The site on Alba, a DNA/RNA-binding protein from TACK group archaea, posed a problem of mixed chemistry. Its largely helical surface set greasy side chains among hydroxyls and charges, so a binder had to cover hydrocarbon without stranding polar groups.

Target sequence: MLSEQRRVTVGNKPLSNYIALVSTFLSQGVKEVVIRGKGENISKAVDLYNILHRRLGDYLKLTNVSIGTERVGGRAVSYIEITLQRTY

Starting nanobody (VHH): QVQLQESGGGLEQAGDSLRLSCAASGLSVYLPAMGWFRQAPGKEREFVAYINWIRGSTYYTNSVKGRFTISRDNAKNTVYLQMNSLKPEDTAVYYCARALFFDPDTNADYASYWGQGTQVTVSS

The two are predicted to dock like this:
Amino acid sequence: MLSEQRRVTVGNKPLSNYIALVSTFLSQGVKEVVIRGKGENISKAVDLYNILHRRLGDYLKLTNVSIGTERVGGRAVSYIEITLQRTY
Amino acid sequence: QVQLQESGGGLEQAGDSLRLSCAASGLSVYLPAMGWFRQAPGKEREFVAYINWIRGSTYYTNSVKGRFTISRDNAKNTVYLQMNSLKPEDTAVYYCARALFFDPDTNADYASYWGQGTQVTVSS
């Protein structure tokens, strides 16, 4: 079976929607969640991480941060991916 | 599937005590928070109390602080709300809810599962 990892791509919705999505993945037994943000949503992806870390600490452990660029319609767009692992 | 079953509601006199139970069936090991909410007729649902298993923290809304106590048993599948010094304004349907965590600011929005509710009525 494939490892259980799910991605949350942060967009224009309130952070509570993304918190609920993370909660849903974890309730299904998912081990790793990757928070992805692009362009103007990079800060919001970090905000989501900060809320989760404040509430759960190392029970949802930061295991990786990736930064880079990707092309969207011929433009380079910055991104961040934050990987969190459930330790409980 | 995870299901939540409240019990222990009823009709009480002001000043009396009542203990609510919330039993979870199924596996919810990955959602380590449970909370109680209540809804009076014609009012919005309001937060009452929560407990986080992993962090070991509890929180109570101001109107019940010192009167209500949230606790869990050693089996981890049942949470209690001990309600002492009941007042008529405690009259409501009481719901339990389960979540990854509860936050004093946005508690209801974090709930993943809800019980069906149990009625508590407190007369003067």

All structures and binding effects came from a model's calculations, not from experiments. Numbering ran sequentially along each chain, without an antibody scheme. Each round made swaps in the template, the best binder so far, and was compared with it.

Round 1 combined p.Ile54Val and p.Leu100Gln. In CDR2, Ile54 had rested on target Tyr59 and Tyr88; in CDR3, Leu100 had met target Leu26 and Leu56. The pair was predicted to impair binding severely, and no reliable pose emerged. Shortening one hydrophobic side chain and making the other polar could each have weakened packing.

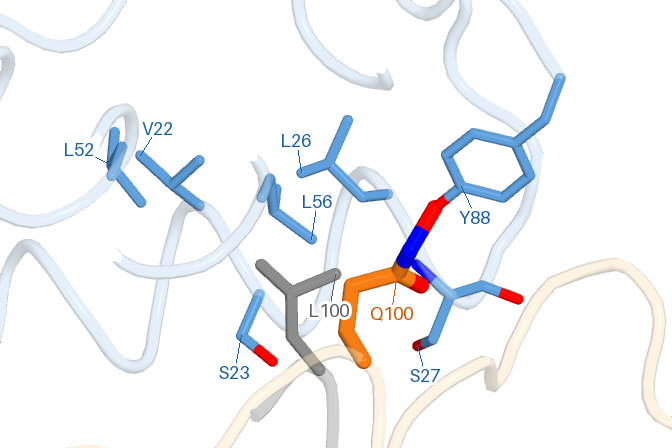
Swap p.Leu100Gln near target Leu26 and Leu56, with the old side chain gray, the new one orange and target residues blue. The close-ups each come from a single predicted structure, whose polar contacts are dashed; the text follows the consensus of the predictions, so the two can differ.

Round 2 introduced p.Ala99Leu and p.Ala108Arg at CDR3 positions lacking steady target contact. The calculation favored the pair, which became the template. Arg108 reached target Ser16, while Leu99 remained unengaged. The pose shifted: binder Arg55 formed a salt bridge with target Asp58, Tyr30 gained target Gln28, Phe101 gained target Leu56, and Pro32 lost target Tyr88. The benefit may have come from this repositioning, with neither swap isolated.

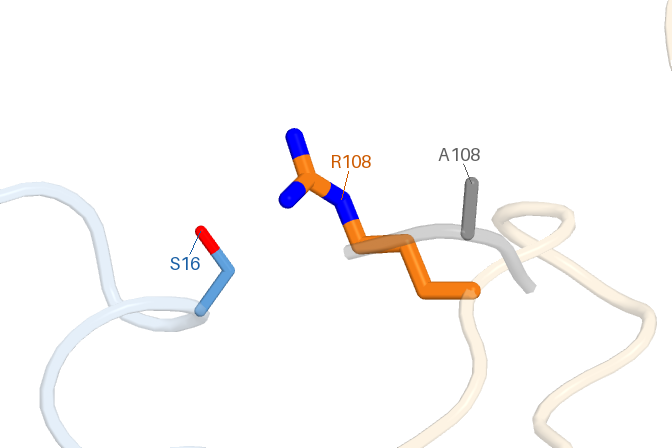
Swap p.Ala108Arg beside target Ser16.

Round 3 paired p.Arg55Met with p.Leu100Gly. Binder Arg55 had contacted target Tyr59 and bridged to Asp58, while Leu100 had covered target Ser23, Leu26 and Leu56. The variant was far inferior by the score and had no dependable placement. Removing a charge and an entire hydrophobic side chain offered two plausible causes.

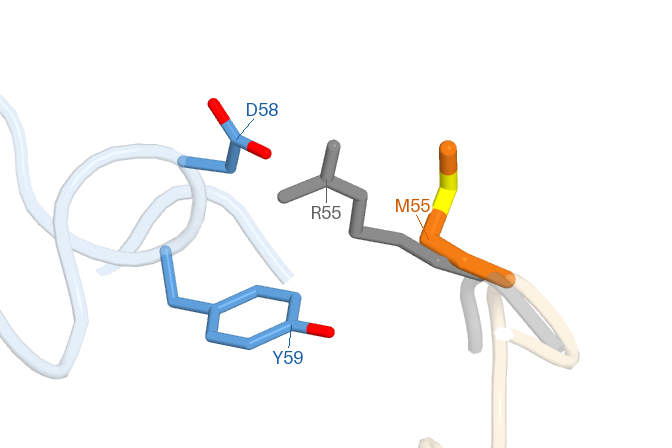
Swap p.Arg55Met overlaid on the earlier pose, near target Asp58 and Tyr59.

In round 4, p.Ile54Phe changed the residue against target Tyr59 and Tyr88, and p.Tyr110Thr the CDR3 ring on target Ile19 and Ala20. Together they were expected to hurt badly. The model could not settle on a pose; phenylalanine may have crowded the tyrosines, or threonine may have covered too little helix.

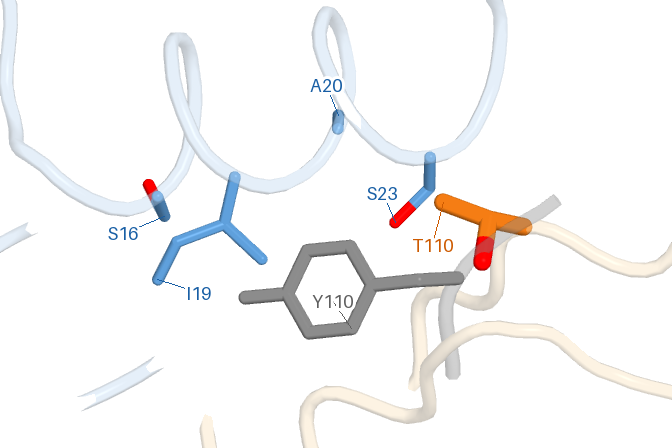
Swap p.Tyr110Thr near target Ile19 and Ala20.

Round 5 tested p.Phe101Leu and p.Pro104Tyr in CDR3. Phe101 had lain against target Ile19, Arg55 and Leu56, and Pro104 against that same arginine. The change was computed to be unfavorable. Leu101 only grazed target Arg55, Leu56 and Tyr59, and Tyr104 found no steady partner. Binder Asp103 and Asp105 lost their salt bridges to target Arg55, and binder Arg108 left Ser16 to approach that like charge. These losses apparently outweighed a new backbone hydrogen bond from Leu100 to target Tyr59.

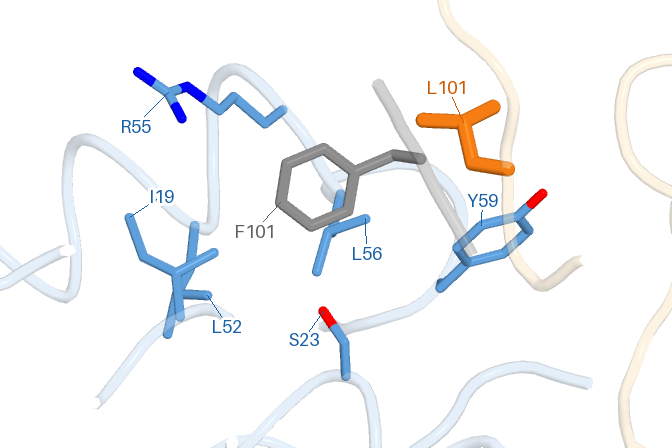
Swap p.Phe101Leu near target Ile19, Arg55 and Leu56.

Round 6 made p.Tyr30Phe and p.Leu31Arg in CDR1. Tyr30 had spanned target Ser27, Gln28, Gly29, Arg86 and Tyr88, with a backbone hydrogen bond to the last; Leu31 had touched target Ser27. The calculation strongly disfavored the pair, leaving the pose uncertain. Phenylalanine could in principle keep a backbone bond, so the missing hydroxyl or the added charge was the likelier cause.

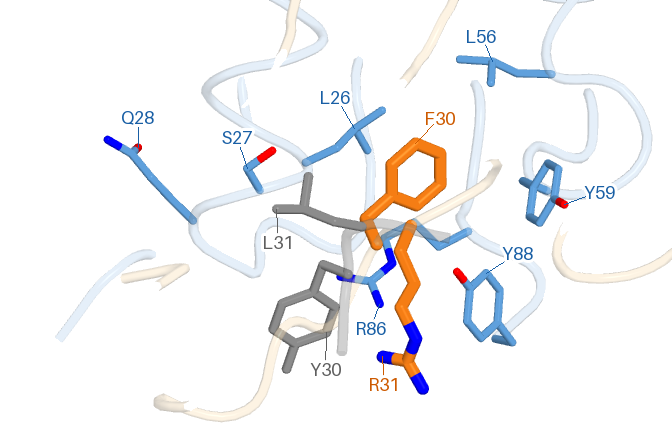
Swaps p.Tyr30Phe and p.Leu31Arg near target Ser27, Arg86 and Tyr88.

Round 7 applied p.Pro32Arg alone, where the CDR1 proline had leaned on target Tyr59. Binding was predicted to be greatly impaired, with no credible pose. A long, charged side chain probably suited this spot less well than a compact ring that also restrained the loop.

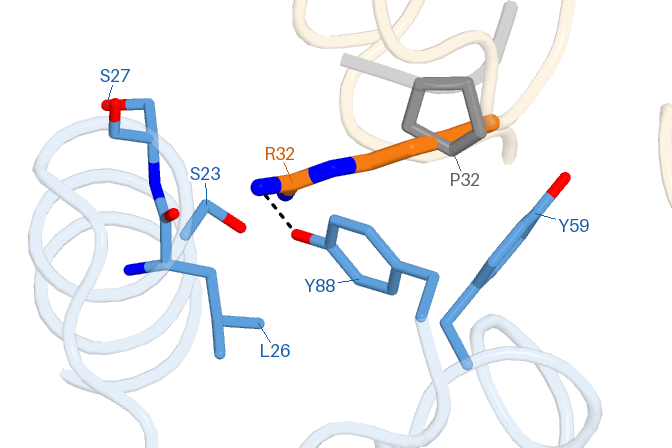
Swap p.Pro32Arg near target Tyr59 and Tyr88.

In round 8, p.Tyr110Asn replaced the ring lying on target Ile19 and Ala20. This single swap was expected to hurt greatly, and the binder could not be placed reliably. A small polar amide was presumably poor cover for that nonpolar patch.

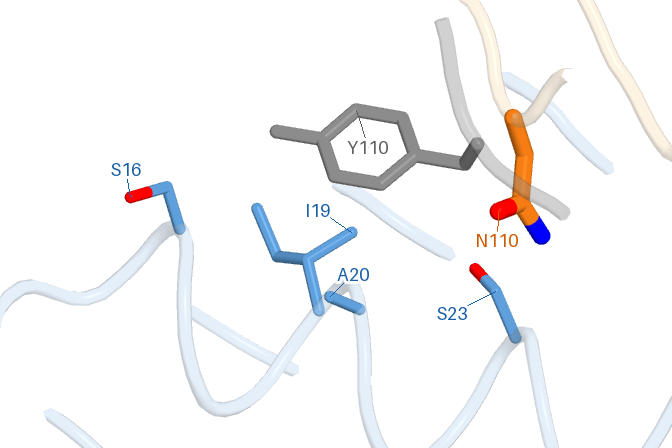
Swap p.Tyr110Asn overlaid on the earlier pose, near target Ile19 and Ala20.

Round 9 joined p.Ser28Thr, at a CDR1 residue that had just brushed target Ser27, with p.Tyr110Lys over target Ile19 and Ala20. By the score the result was far inferior, and its pose was unresolved. Trading the ring for a flexible cation seemed the likelier cause, though the threonine was not tested separately.

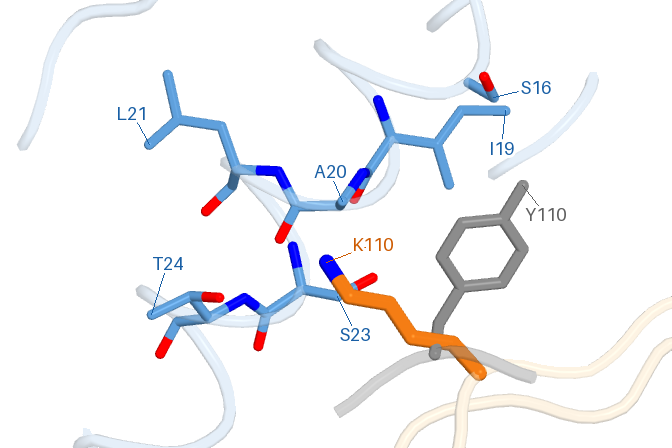
Swap p.Tyr110Lys overlaid on the earlier pose, near target Ile19 and Ala20.

Round 10 combined p.Tyr30Phe, at the contact with target Ser27 through Gly29, Arg86 and Tyr88, and p.Tyr110Leu, at target Ile19 and Ala20. The combination was computed to be highly unfavorable and gave no trustworthy pose. Both replacements were hydrophobic, suggesting that shape or a hydroxyl mattered at one or both positions.

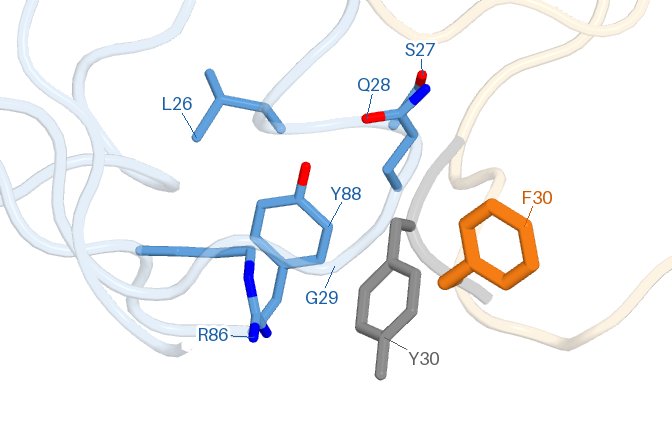
Swap p.Tyr30Phe overlaid on the earlier pose, near target Ser27, Arg86 and Tyr88.

Round 11 brought p.Pro32Phe and p.Leu100His. The proline had touched target Tyr59, and the leucine target Ser23, Leu26 and Leu56. The calculation disfavored them heavily and found no convincing arrangement. Extra bulk at 32 or a polar ring at 100 could have spoiled the fit.

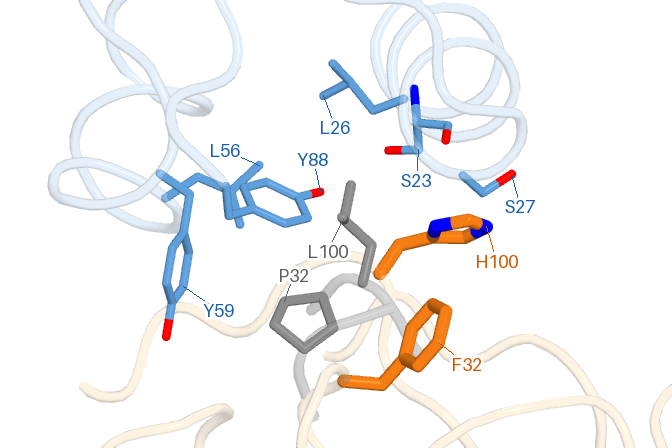
Swaps p.Pro32Phe and p.Leu100His overlaid on the earlier pose, near target Leu26, Leu56 and Tyr59.

Round 12 made p.Asn52Asp in CDR2, where asparagine had packed against target Tyr59 and hydrogen-bonded to it. The swap was predicted to improve binding and entered the template. Asp52 kept both interactions, and binder Pro32 regained target Tyr88. A carboxylate of nearly the same shape may have accepted the tyrosine's hydrogen bond more strongly.

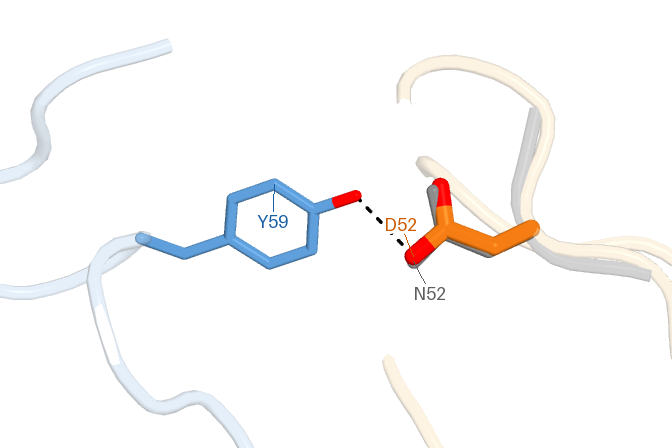
Swap p.Asn52Asp beside target Tyr59.

Round 13 tried p.Ser112Ala at a CDR3 position with no steady target contact. It was expected to hurt substantially. Ala112 skimmed target Ser23 and Ser27, and contacts were redistributed: Leu31 gained target Leu26 and Arg108 hydrogen-bonded to target Ser16, but Leu100 lost target Leu26, Tyr30 lost target Gln28 and Pro104 lost target Arg55. These shifts did not clearly explain so large an effect.

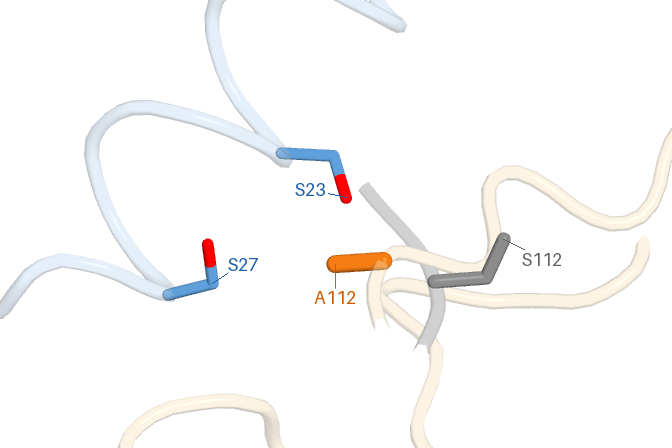
Swap p.Ser112Ala near target Ser23 and Ser27, with the old binder overlaid on the new pose.

Round 14 paired p.Trp53Leu in CDR2 with p.Asp109Pro in CDR3; neither old residue had steadily touched the target. The variant was superior by the score and became the template. Both new residues also stayed clear, but Arg108 exchanged packing on target Ser16 for a hydrogen bond. Proline may have steadied the neighboring arginine, although the swaps were never separated.

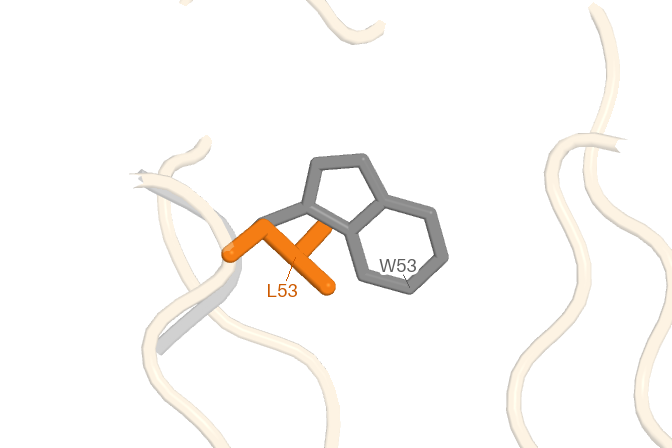
Swap p.Trp53Leu, with no target residue close enough to draw.

Round 15 repeated p.Ser112Ala on this template, where the serine again lacked a steady partner. The calculation was essentially indifferent, and the serine was kept. Alanine made no steady contact either. The contrast with round 13 suggested that the effect depended on the surrounding loops.

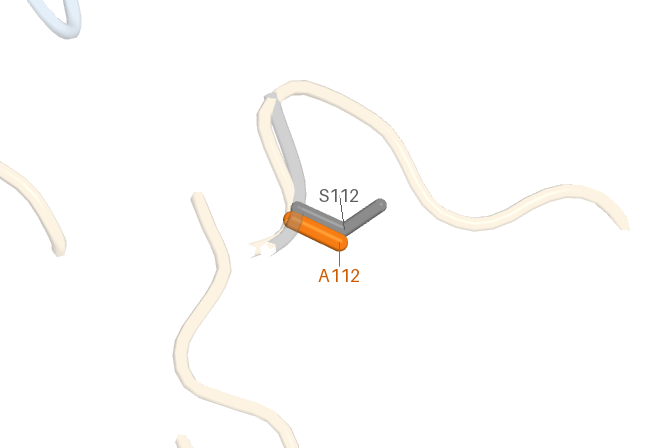
Swap p.Ser112Ala, with no target residue within drawing range.

In round 16, p.Asp52Ala removed the hydrogen-bond partner of target Tyr59, and p.Tyr110Ser the ring on target Ile19, Ala20 and Ser23. The pair was computed to be very unfavorable, with no firm pose. Either truncation could have sufficed, since alanine lacked an acceptor and serine lacked reach.

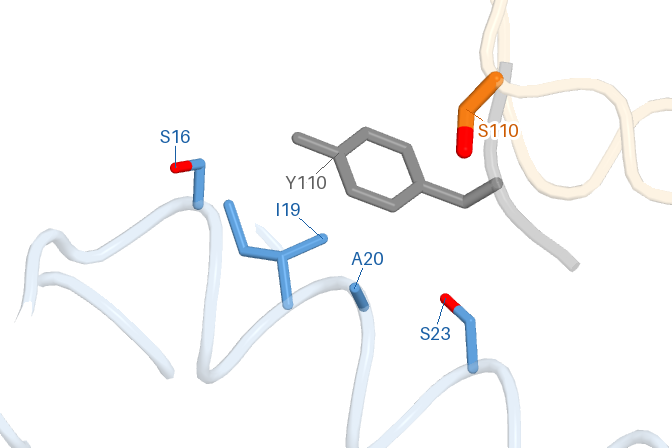
Swap p.Tyr110Ser near target Ile19, Ala20 and Ser23.

Round 17 tested p.Arg108Ser and p.Tyr110Trp. The arginine had hydrogen-bonded to target Ser16, and the tyrosine had covered target Ile19, Ala20 and Ser23. A large impairment of binding was predicted. Ser108 made no steady contact, and Trp110 sat on target Ser16 and Ile19. Binder Tyr113 gained a hydrogen bond to target Ser27, but Pro104 and Asp105 lost target Arg55. The shorter residue, the larger ring or both may have displaced CDR3.

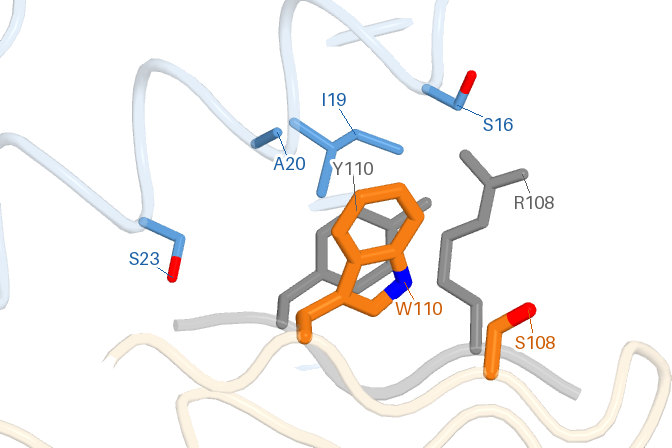
Swaps p.Arg108Ser and p.Tyr110Trp near target Ser16, Ile19, Ala20 and Ser23.

Round 18 combined p.Arg108Ala, at the hydrogen bond to target Ser16, with p.Pro109Glu, at a position without steady contact. The calculation disfavored the pair. Neither new residue engaged the target, so the lost bond or a looser loop was the probable cost.

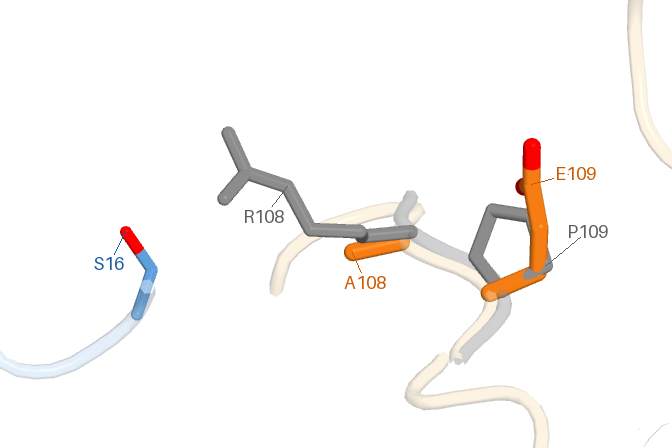
Swaps p.Arg108Ala and p.Pro109Glu near target Ser16.

Round 19 applied p.Asp52Gly to the residue packed against and hydrogen-bonded to target Tyr59. The variant was far inferior by the score. Glycine scarcely reached that tyrosine and binder Arg55 slipped from it toward target Asp58, while Tyr30 lost target Gln28 and Leu100 lost target Leu26. This suggested that the side chain at 52 helped position the wider interface.

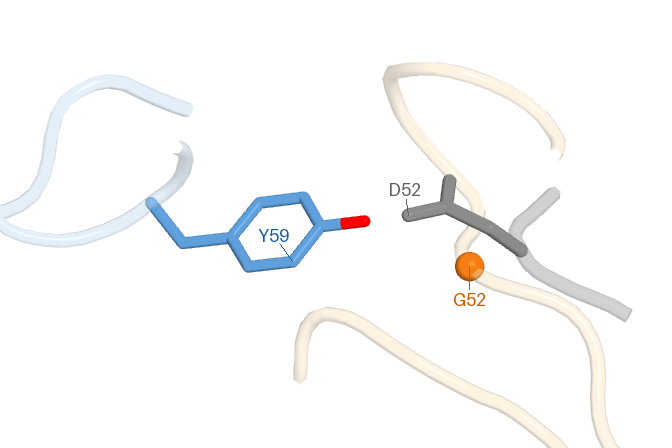
Swap p.Asp52Gly beside target Tyr59.

The best design overall was the round 14 template, carrying p.Asn52Asp, p.Trp53Leu, p.Ala99Leu, p.Ala108Arg and p.Asp109Pro. It was far superior to the start by the score, and its interface was modelled with confidence.

Final nanobody: QVQLQESGGGLEQAGDSLRLSCAASGLSVYLPAMGWFRQAPGKEREFVAYIDLIRGSTYYTNSVKGRFTISRDNAKNTVYLQMNSLKPEDTAVYYCARLLFFDPDTNRPYASYWGQGTQVTVSS

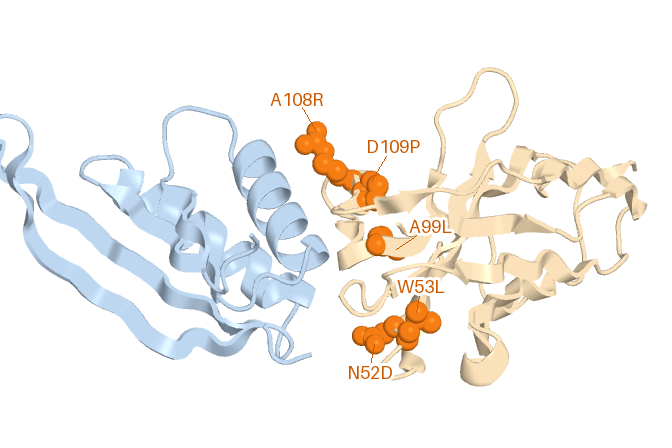
The final complex, with the target pale blue, the binder pale orange and side chains that differ from the start as orange spheres.

The predictions favored a binder that met target Tyr59 and Tyr88 with a hydrogen-bond acceptor at 52, preferably aspartate, flanked by compact Pro32 and Ile54. They favored Tyr110 over target Ile19, Ala20 and Ser23, Leu100 against target Leu26 and Leu56, and Tyr30 along the stretch from target Ser27 to Gly29. Target Arg55 was best served by Phe101 and Pro104 for packing, with Asp103 and Asp105 for charge, and target Ser16 by the long donor Arg108.

Single swaps argued most directly against arginine at 32, glycine at 52 and asparagine at 110. Paired swaps, with less certain attribution, also warned against other replacements of Tyr110, polar residues or glycine at 100, loss of the Tyr30 hydroxyl, and shortening Phe101 or Arg108.